Q: What chemical problem does this site on the EXLDI protein, from the Terrabacteria group, pose?

A: A binder has to cover greasy, tryptophan-rich helices while also suiting the charged side chains on nearby strands. Every structure and binding outcome here comes from a model, not from measurement.

Q: The target sequence is: MATKNIYVAEADLHLFDDAAKYAGSVSAAVIQALQDFLSIQRNKSEGYDKIELNLYEKGVRRKVMFYGMKITRVERPADGGIRIDTIYKTAKGQFAVATKVRKELPNWAQGNPHVWENPQSWSYDFWNLGDRVLNVYPDIESLKEKDAYLAECCESSLSEKPYEFLDI

The starting minibinder, our first working design, is: SDEQLIRAFKELYKLMVELNEADDEANPKEVRKTIRRIMKLLLKNVTDKHIQNFLDAGKKQRPDLYPIFIKAYKELQ

Here is the predicted structure of the unmutated complex.
Amino acid sequence: MATKNIYVAEADLHLFDDAAKYAGSVSAAVIQALQDFLSIQRNKSEGYDKIELNLYEKGVRRKVMFYGMKITRVERPADGGIRIDTIYKTAKGQFAVATKVRKELPNWAQGNPHVWENPQSWSYDFWNLGDRVLNVYPDIESLKEKDAYLAECCESSLSEKPYEFLDI
Amino acid sequence: SDEQLIRAFKELYKLMVELNEADDEANPKEVRKTIRRIMKLLLKNVTDKHIQNFLDAGKKQRPDLYPIFIKAYKELQ
Repeated sequence: MATKNIYVAEADLHLFDDAAKYAGSVSAAVIQALQDFLSIQRNKSEGYDKIELNLYEKGVRRKVMFYGMKITRVERPADGGIRIDTIYKTAKGQFAVATKVRKELPNWAQGNPHVWENPQSWSYDFWNLGDRVLNVYPDIESLKEKDAYLAECCESSLSEKPYEFLDI
Repeated sequence: SDEQLIRAFKELYKLMVELNEADDEANPKEVRKTIRRIMKLLLKNVTDKHIQNFLDAGKKQRPDLYPIFIKAYKELQ
């Protein structure tokens, strides 16, 4: 057991009592704060950034946050549009996959100037362009079992070839 | 003209897709930039009644984004 002494300005003294209310003691609060600070510094030094996503699933909006780096973004044909998967490598070594479908503009809307007169007929679809969900996989093998193509894209991106040489 | 309105509607859809993608990634700078582009498009091409109908729908569907639209609208007046 050891004691550490720090110099604290009078204006900052309240931080200790206030933080102790949540952590149970001053010592616990300080240790938790130092651990959080060091985690942030380690993530920065390893190239992981704070990732914030707005998710939308079945009418429920959630804002989520984690530390990660974007590995790749994959677009594939899907029923009703284009499926978009954005894959992040998280600081804890997991794979976070944010998935949505970008809908196509319906044919009925493309040639009709009168659509402007009735926003109720198109506004829900325009203002909410589909669900965005997040699936987290503990490792690349788990992702491969679910979606082998995404796993292949991740492996290709992680092999660190920033350009492709074309002999032309 | 009807042709101009059709083009404006298609461009609005494209910009709304861009807005949604920026919002999905919680990118507030791109959200504000895209909203400003949407409001420029509307002010240039459609009537104030059309703009109010669009914004009224947005207030109901996206109350979180609505204040940002109103701010851009005021700035572009």

How does a mutant with Y13F, N20Q and D56N fare?

A: It comes out behind in the prediction. Without its hydroxyl, binder residue 13 loses its hydrogen bond to the backbone of target Lys103, a plausible cost. Gln20 shifts from target Leu129 to Trp127, and binder Leu5 loses its hold. Position 56 makes no lasting contact.

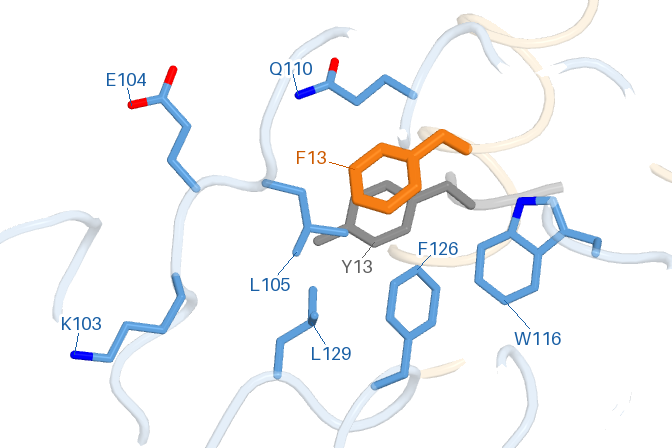
Y13F near target Lys103 and Leu105, with the old side chain gray, the new one orange and target residues blue. These views use one predicted model apiece and draw its polar contacts as dashes; the text counts only contacts that most of the models share.

Q: What about A8L, A26F, H50N and F69W?

A: The prediction is about level, so nothing is kept. Binder Leu8 gains packing on target Trp116 while Asn50 mostly gives it up, perhaps an even trade. Phe26 reaches target Lys63, and Trp69 stays on target Trp127.

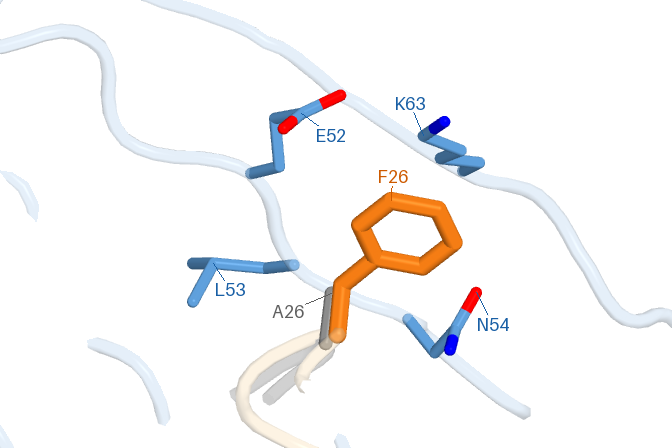
A26F beside target Glu52 and Lys63.

Q: And L5I, E21R, A57M and F69L?

A: This mutant falls behind. Binder Glu21 pairs with target Arg73 and Arg102, whereas arginine brings like charges together. That probably outweighs Met57's new packing around target Tyr124, though Ile5 also loses a backbone hydrogen bond.

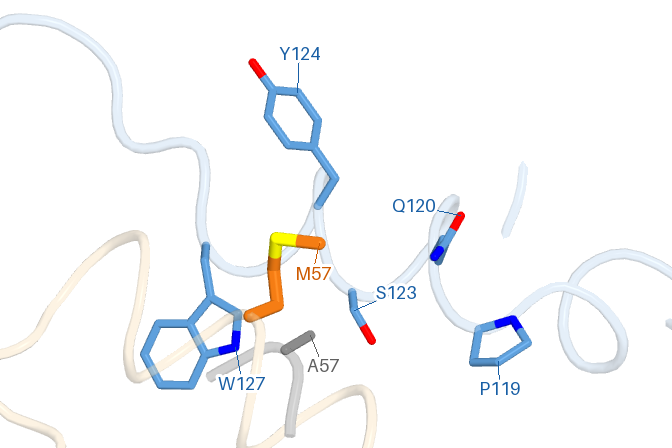
A57M with target Ser123, Tyr124 and Trp127.

Q: How do L12S, M16A and A26M do?

A: They come out far behind. Shortening the first-helix side chains at 12 and 16 costs contact with target Trp116 and Trp127 respectively, likely leaving hydrophobic surface poorly covered. Loop residue 26 moves from target Glu52 to Asn54.

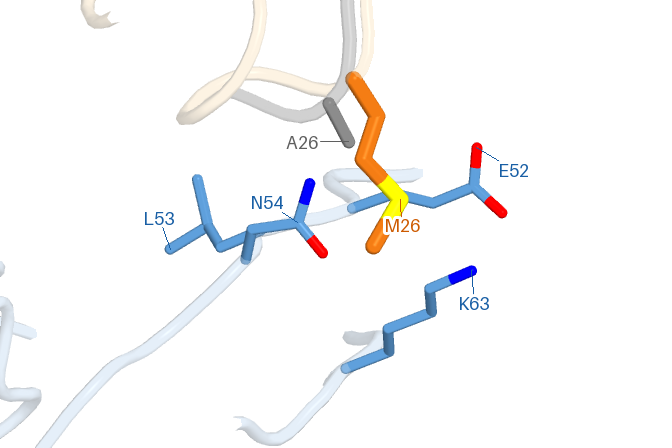
A26M near target Glu52 and Asn54.

Q: What follows from D24R, Q61L and F69K?

A: The prediction puts them behind. Binder Asp24 forms salt bridges with target Lys100 and Arg132 and a backbone hydrogen bond with Asn54. Arginine finds other partners but loses all of these. Leu61 cannot hydrogen-bond to target Asn128, and Lys69 leaves target Trp127.

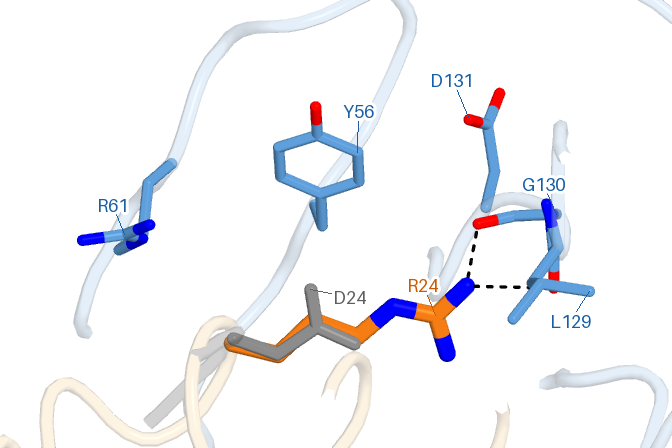
D24R near target Tyr56, Leu129 and Gly130, with the old binder laid onto the new pose.

Q: Suppose we take D2L, E21D, D23Y and E25D?

A: Little changes, and the working design stays. Both shortened acids still find a positive partner, Asp21 with target Arg73 and Asp25 with target Arg132. Tyr23 keeps the backbone bond to target Asn54, and Leu2 still rests on target Pro113.

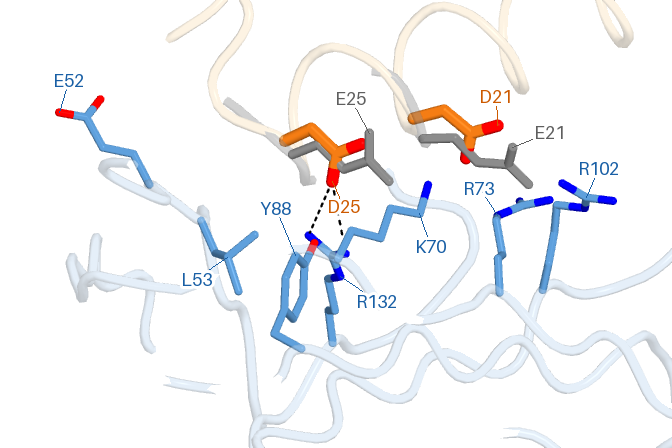
E25D and E21D among target Lys70, Arg73, Arg102 and Arg132.

Q: What about I6F, E21K and Q61I?

A: That mutant lands far behind. Binder Lys21 has no stable partner, again suggesting that this basic patch prefers an acid. Phe6 slips off target Pro113 and Ile61 loses the bond to target Asn128, so the cost may be shared.

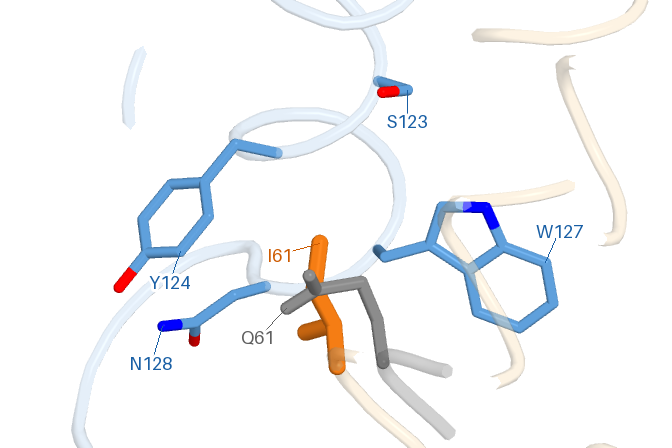
Q61I beside target Tyr124, Trp127 and Asn128.

Q: And H50Q, Q61Y and L65W?

A: These come out ahead in the prediction and enter the working design. Binder Gln50 stays on target Trp116 and adds a hydrogen bond to Glu117. Tyr61 lies against target Ser123, Tyr124 and Trp127, and Trp65 reaches Trp127, which leucine did not. Broader aromatic cover may help, although no substitution is isolated.

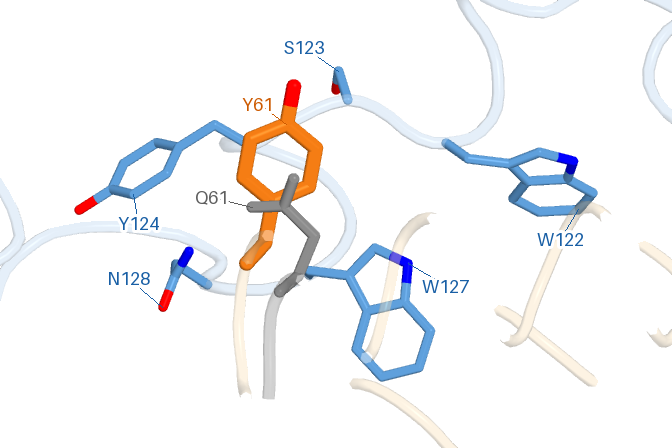
Q61Y with target Ser123, Tyr124 and Trp127.

Q: How do F9Y, N20Q and Q50V compare?

A: They come out roughly even and are dropped. Binder Tyr9 keeps most of phenylalanine's hydrophobic neighbors, trading target Phe126 for Ser121. Val50 and Gln20 lose hydrogen bonds to target Glu117 and Arg132, so neither bond looks essential.

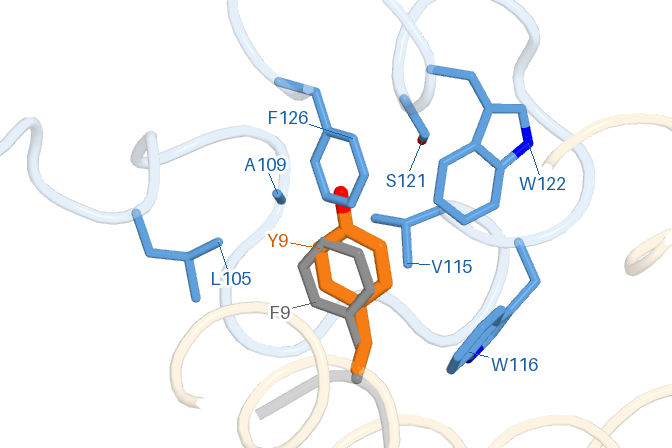
F9Y among target Leu105, Trp116, Trp122 and Phe126.

Q: What happens with E21D, D23Y and A57G?

A: The mutant pulls ahead and becomes the working design. Asp21 keeps target Arg73 but loses Arg102, and Tyr23 packs against target Asn54. Gly57 retreats from target Trp122 and Trp127, while binder Asn53 meets target Pro119. The first two substitutions appeared earlier in a level mutant, and the contacts do not clearly explain this gain.

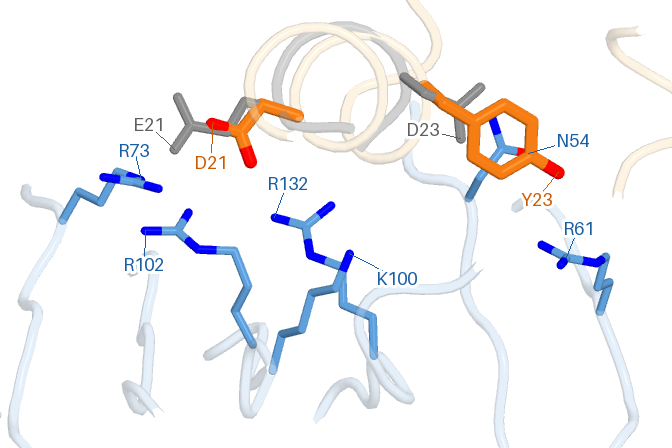
E21D and D23Y near target Asn54, Arg73 and Arg102.

Q: And A8I, Y13R and G58A?

A: The prediction hardly moves, so none is adopted. Like tyrosine, binder Arg13 donates a hydrogen bond to the target's Lys103 backbone and lies on Leu105. Ile8 and Ala58 add packing on target Trp116 and Trp127 without evident benefit.

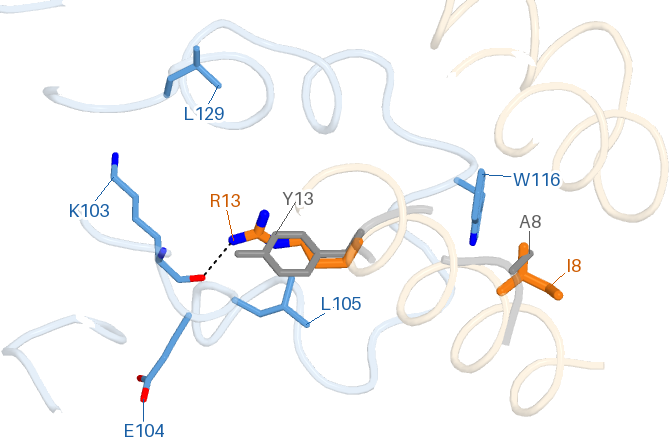
Y13R and A8I with target Lys103, Leu105 and Trp116.

Q: What of L5E, Y23I, Y61E and F69V?

A: Together they drop far behind. Binder Glu5 leaves target Pro113 and sits near Glu117, where repulsion is likely. Glu61 covers less than tyrosine, Val69 no longer reaches target Trp127, and Ile23 keeps only its backbone bond to target Asn54.

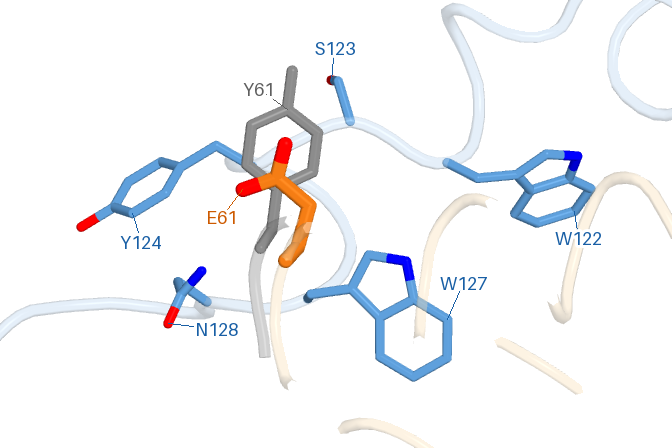
Y61E beside target Ser123, Tyr124 and Trp127.

Q: How about L5A, A26L and R62P?

A: This one also finishes far behind. Ala5 stops packing on target Trp116, and both Pro62 and binder Tyr61 come off target Trp127, perhaps because proline reshapes the loop. Leu26's added contact with target Asn54 does not make up for it.

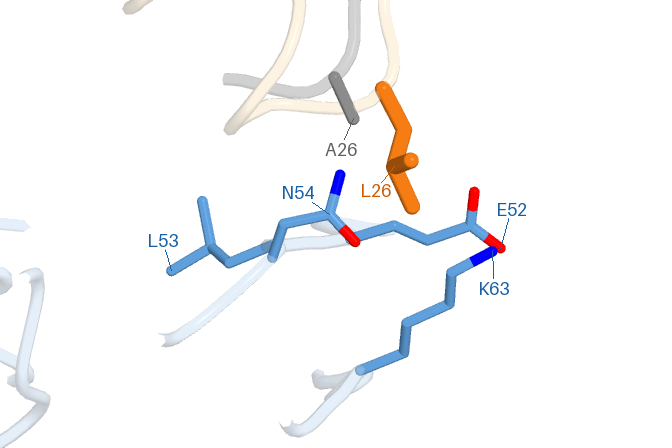
A26L near target Glu52 and Asn54.

Q: And M16P, F54M and Y61A?

A: The prediction places them far behind. Pro16 loses target Trp127 and probably distorts the binder's first helix, where residues 2, 5 and 9 also shed contacts. Ala61 gives up target Ser123 and Tyr124, while Met54 keeps phenylalanine's partners.

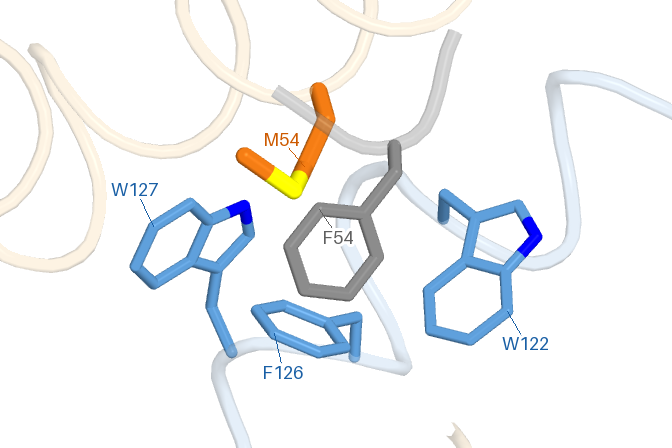
F54M against target Trp122, Phe126 and Trp127.

Q: What do Y13W, N20Q, A26S and G58A give?

A: They come out ahead, and all join the working design. Binder Trp13 preserves the hydrogen bond to target Lys103 while spreading across Glu104, Leu105, Pro106, Phe126 and Leu129. Ser26 hydrogen-bonds to target Glu52, Gln20 packs on target Arg132, and Ala58 meets target Trp127. The larger ring is a plausible contributor, though not tested alone.

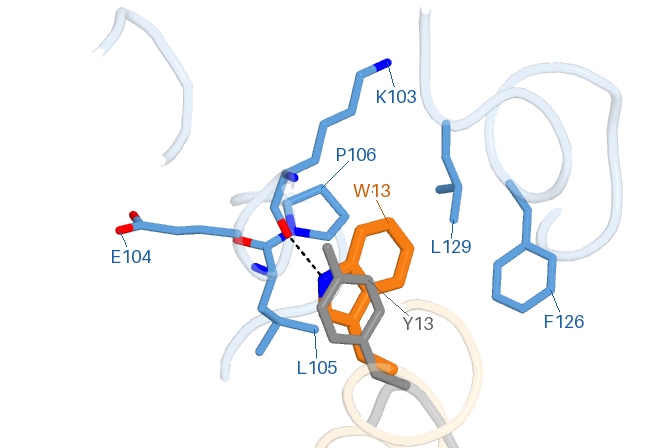
Y13W among target Lys103, Leu105, Pro106 and Phe126.

Q: What about I6K, W13Y, D21E and R62A?

A: That combination slips behind. Binder Tyr13 still bonds to the target backbone but loses Pro106, Phe126 and Leu129, consistent with tryptophan's breadth mattering. Lys6 and Ala62 keep the earlier packing, and Glu21 still forms salt bridges.

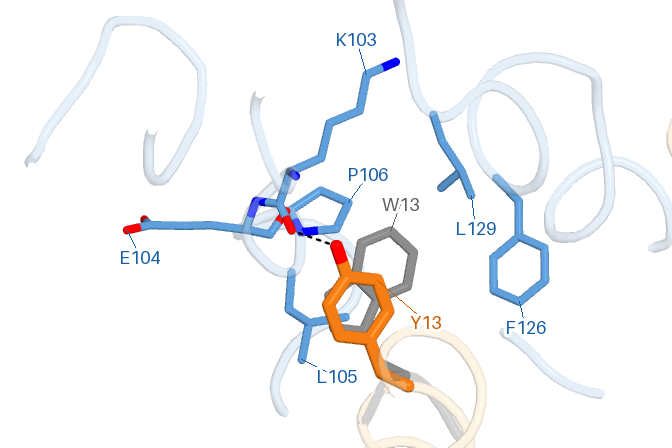
W13Y with target Lys103, Pro106, Phe126 and Leu129.

Q: And D2E, L5Q and L42I?

A: It is about a tie, so the working design stands. Binder Gln5 keeps leucine's contacts with target Pro113 and Trp116, suggesting that a neutral side chain with enough reach can serve. Glu2 stays on Pro113, while Ile42 only grazes Trp116.

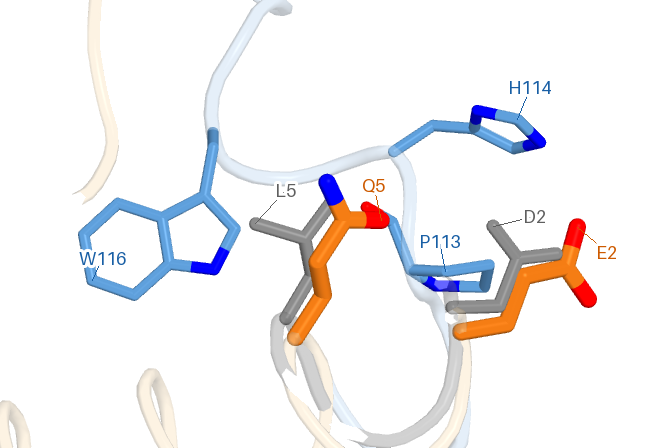
L5Q and D2E near target Pro113 and Trp116.

Q: Which design is best overall?

A: The one carrying Y13W, N20Q, E21D, D23Y, A26S, H50Q, A57G, G58A, Q61Y and L65W. It comes out far ahead of the start in the prediction, with a confidently modelled interface.

Its sequence is: SDEQLIRAFKELWKLMVELQDAYDESNPKEVRKTIRRIMKLLLKNVTDKQIQNFLDGAKKYRPDWYPIFIKAYKELQ

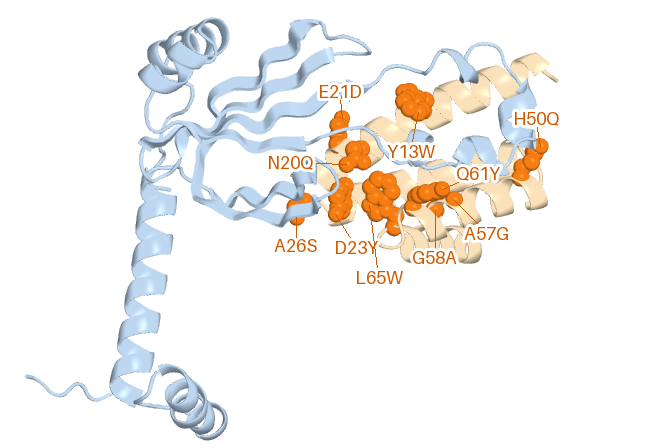
The final complex, with the target pale blue, the binder pale orange and side chains that differ from the start as orange spheres.

Q: What does this target want from a binder?

A: The predictions favor broad hydrophobic cover, though substitutions come in groups and each preference is an inference. Binder Phe9, Leu12, Met16 and Phe54 cover the patch formed by target Trp116, Trp122, Phe126 and Trp127, with aromatics at binder 61, 65 and 69 around Trp127. Position 5 suits leucine or glutamine. Position 13 does best with tryptophan, which combines wide packing with a hydrogen bond to the target's Lys103 backbone.

At the polar edge, the predictions favor acids at binder 21 and 24, facing target Lys100, Arg102 and Arg132, with backbone hydrogen bonds from 23 and 24 to target Asn54. They disfavor positive charge at 21 or 24, an acid at 5, much smaller side chains at 5, 12, 16 or 61, and proline at 16 or 62.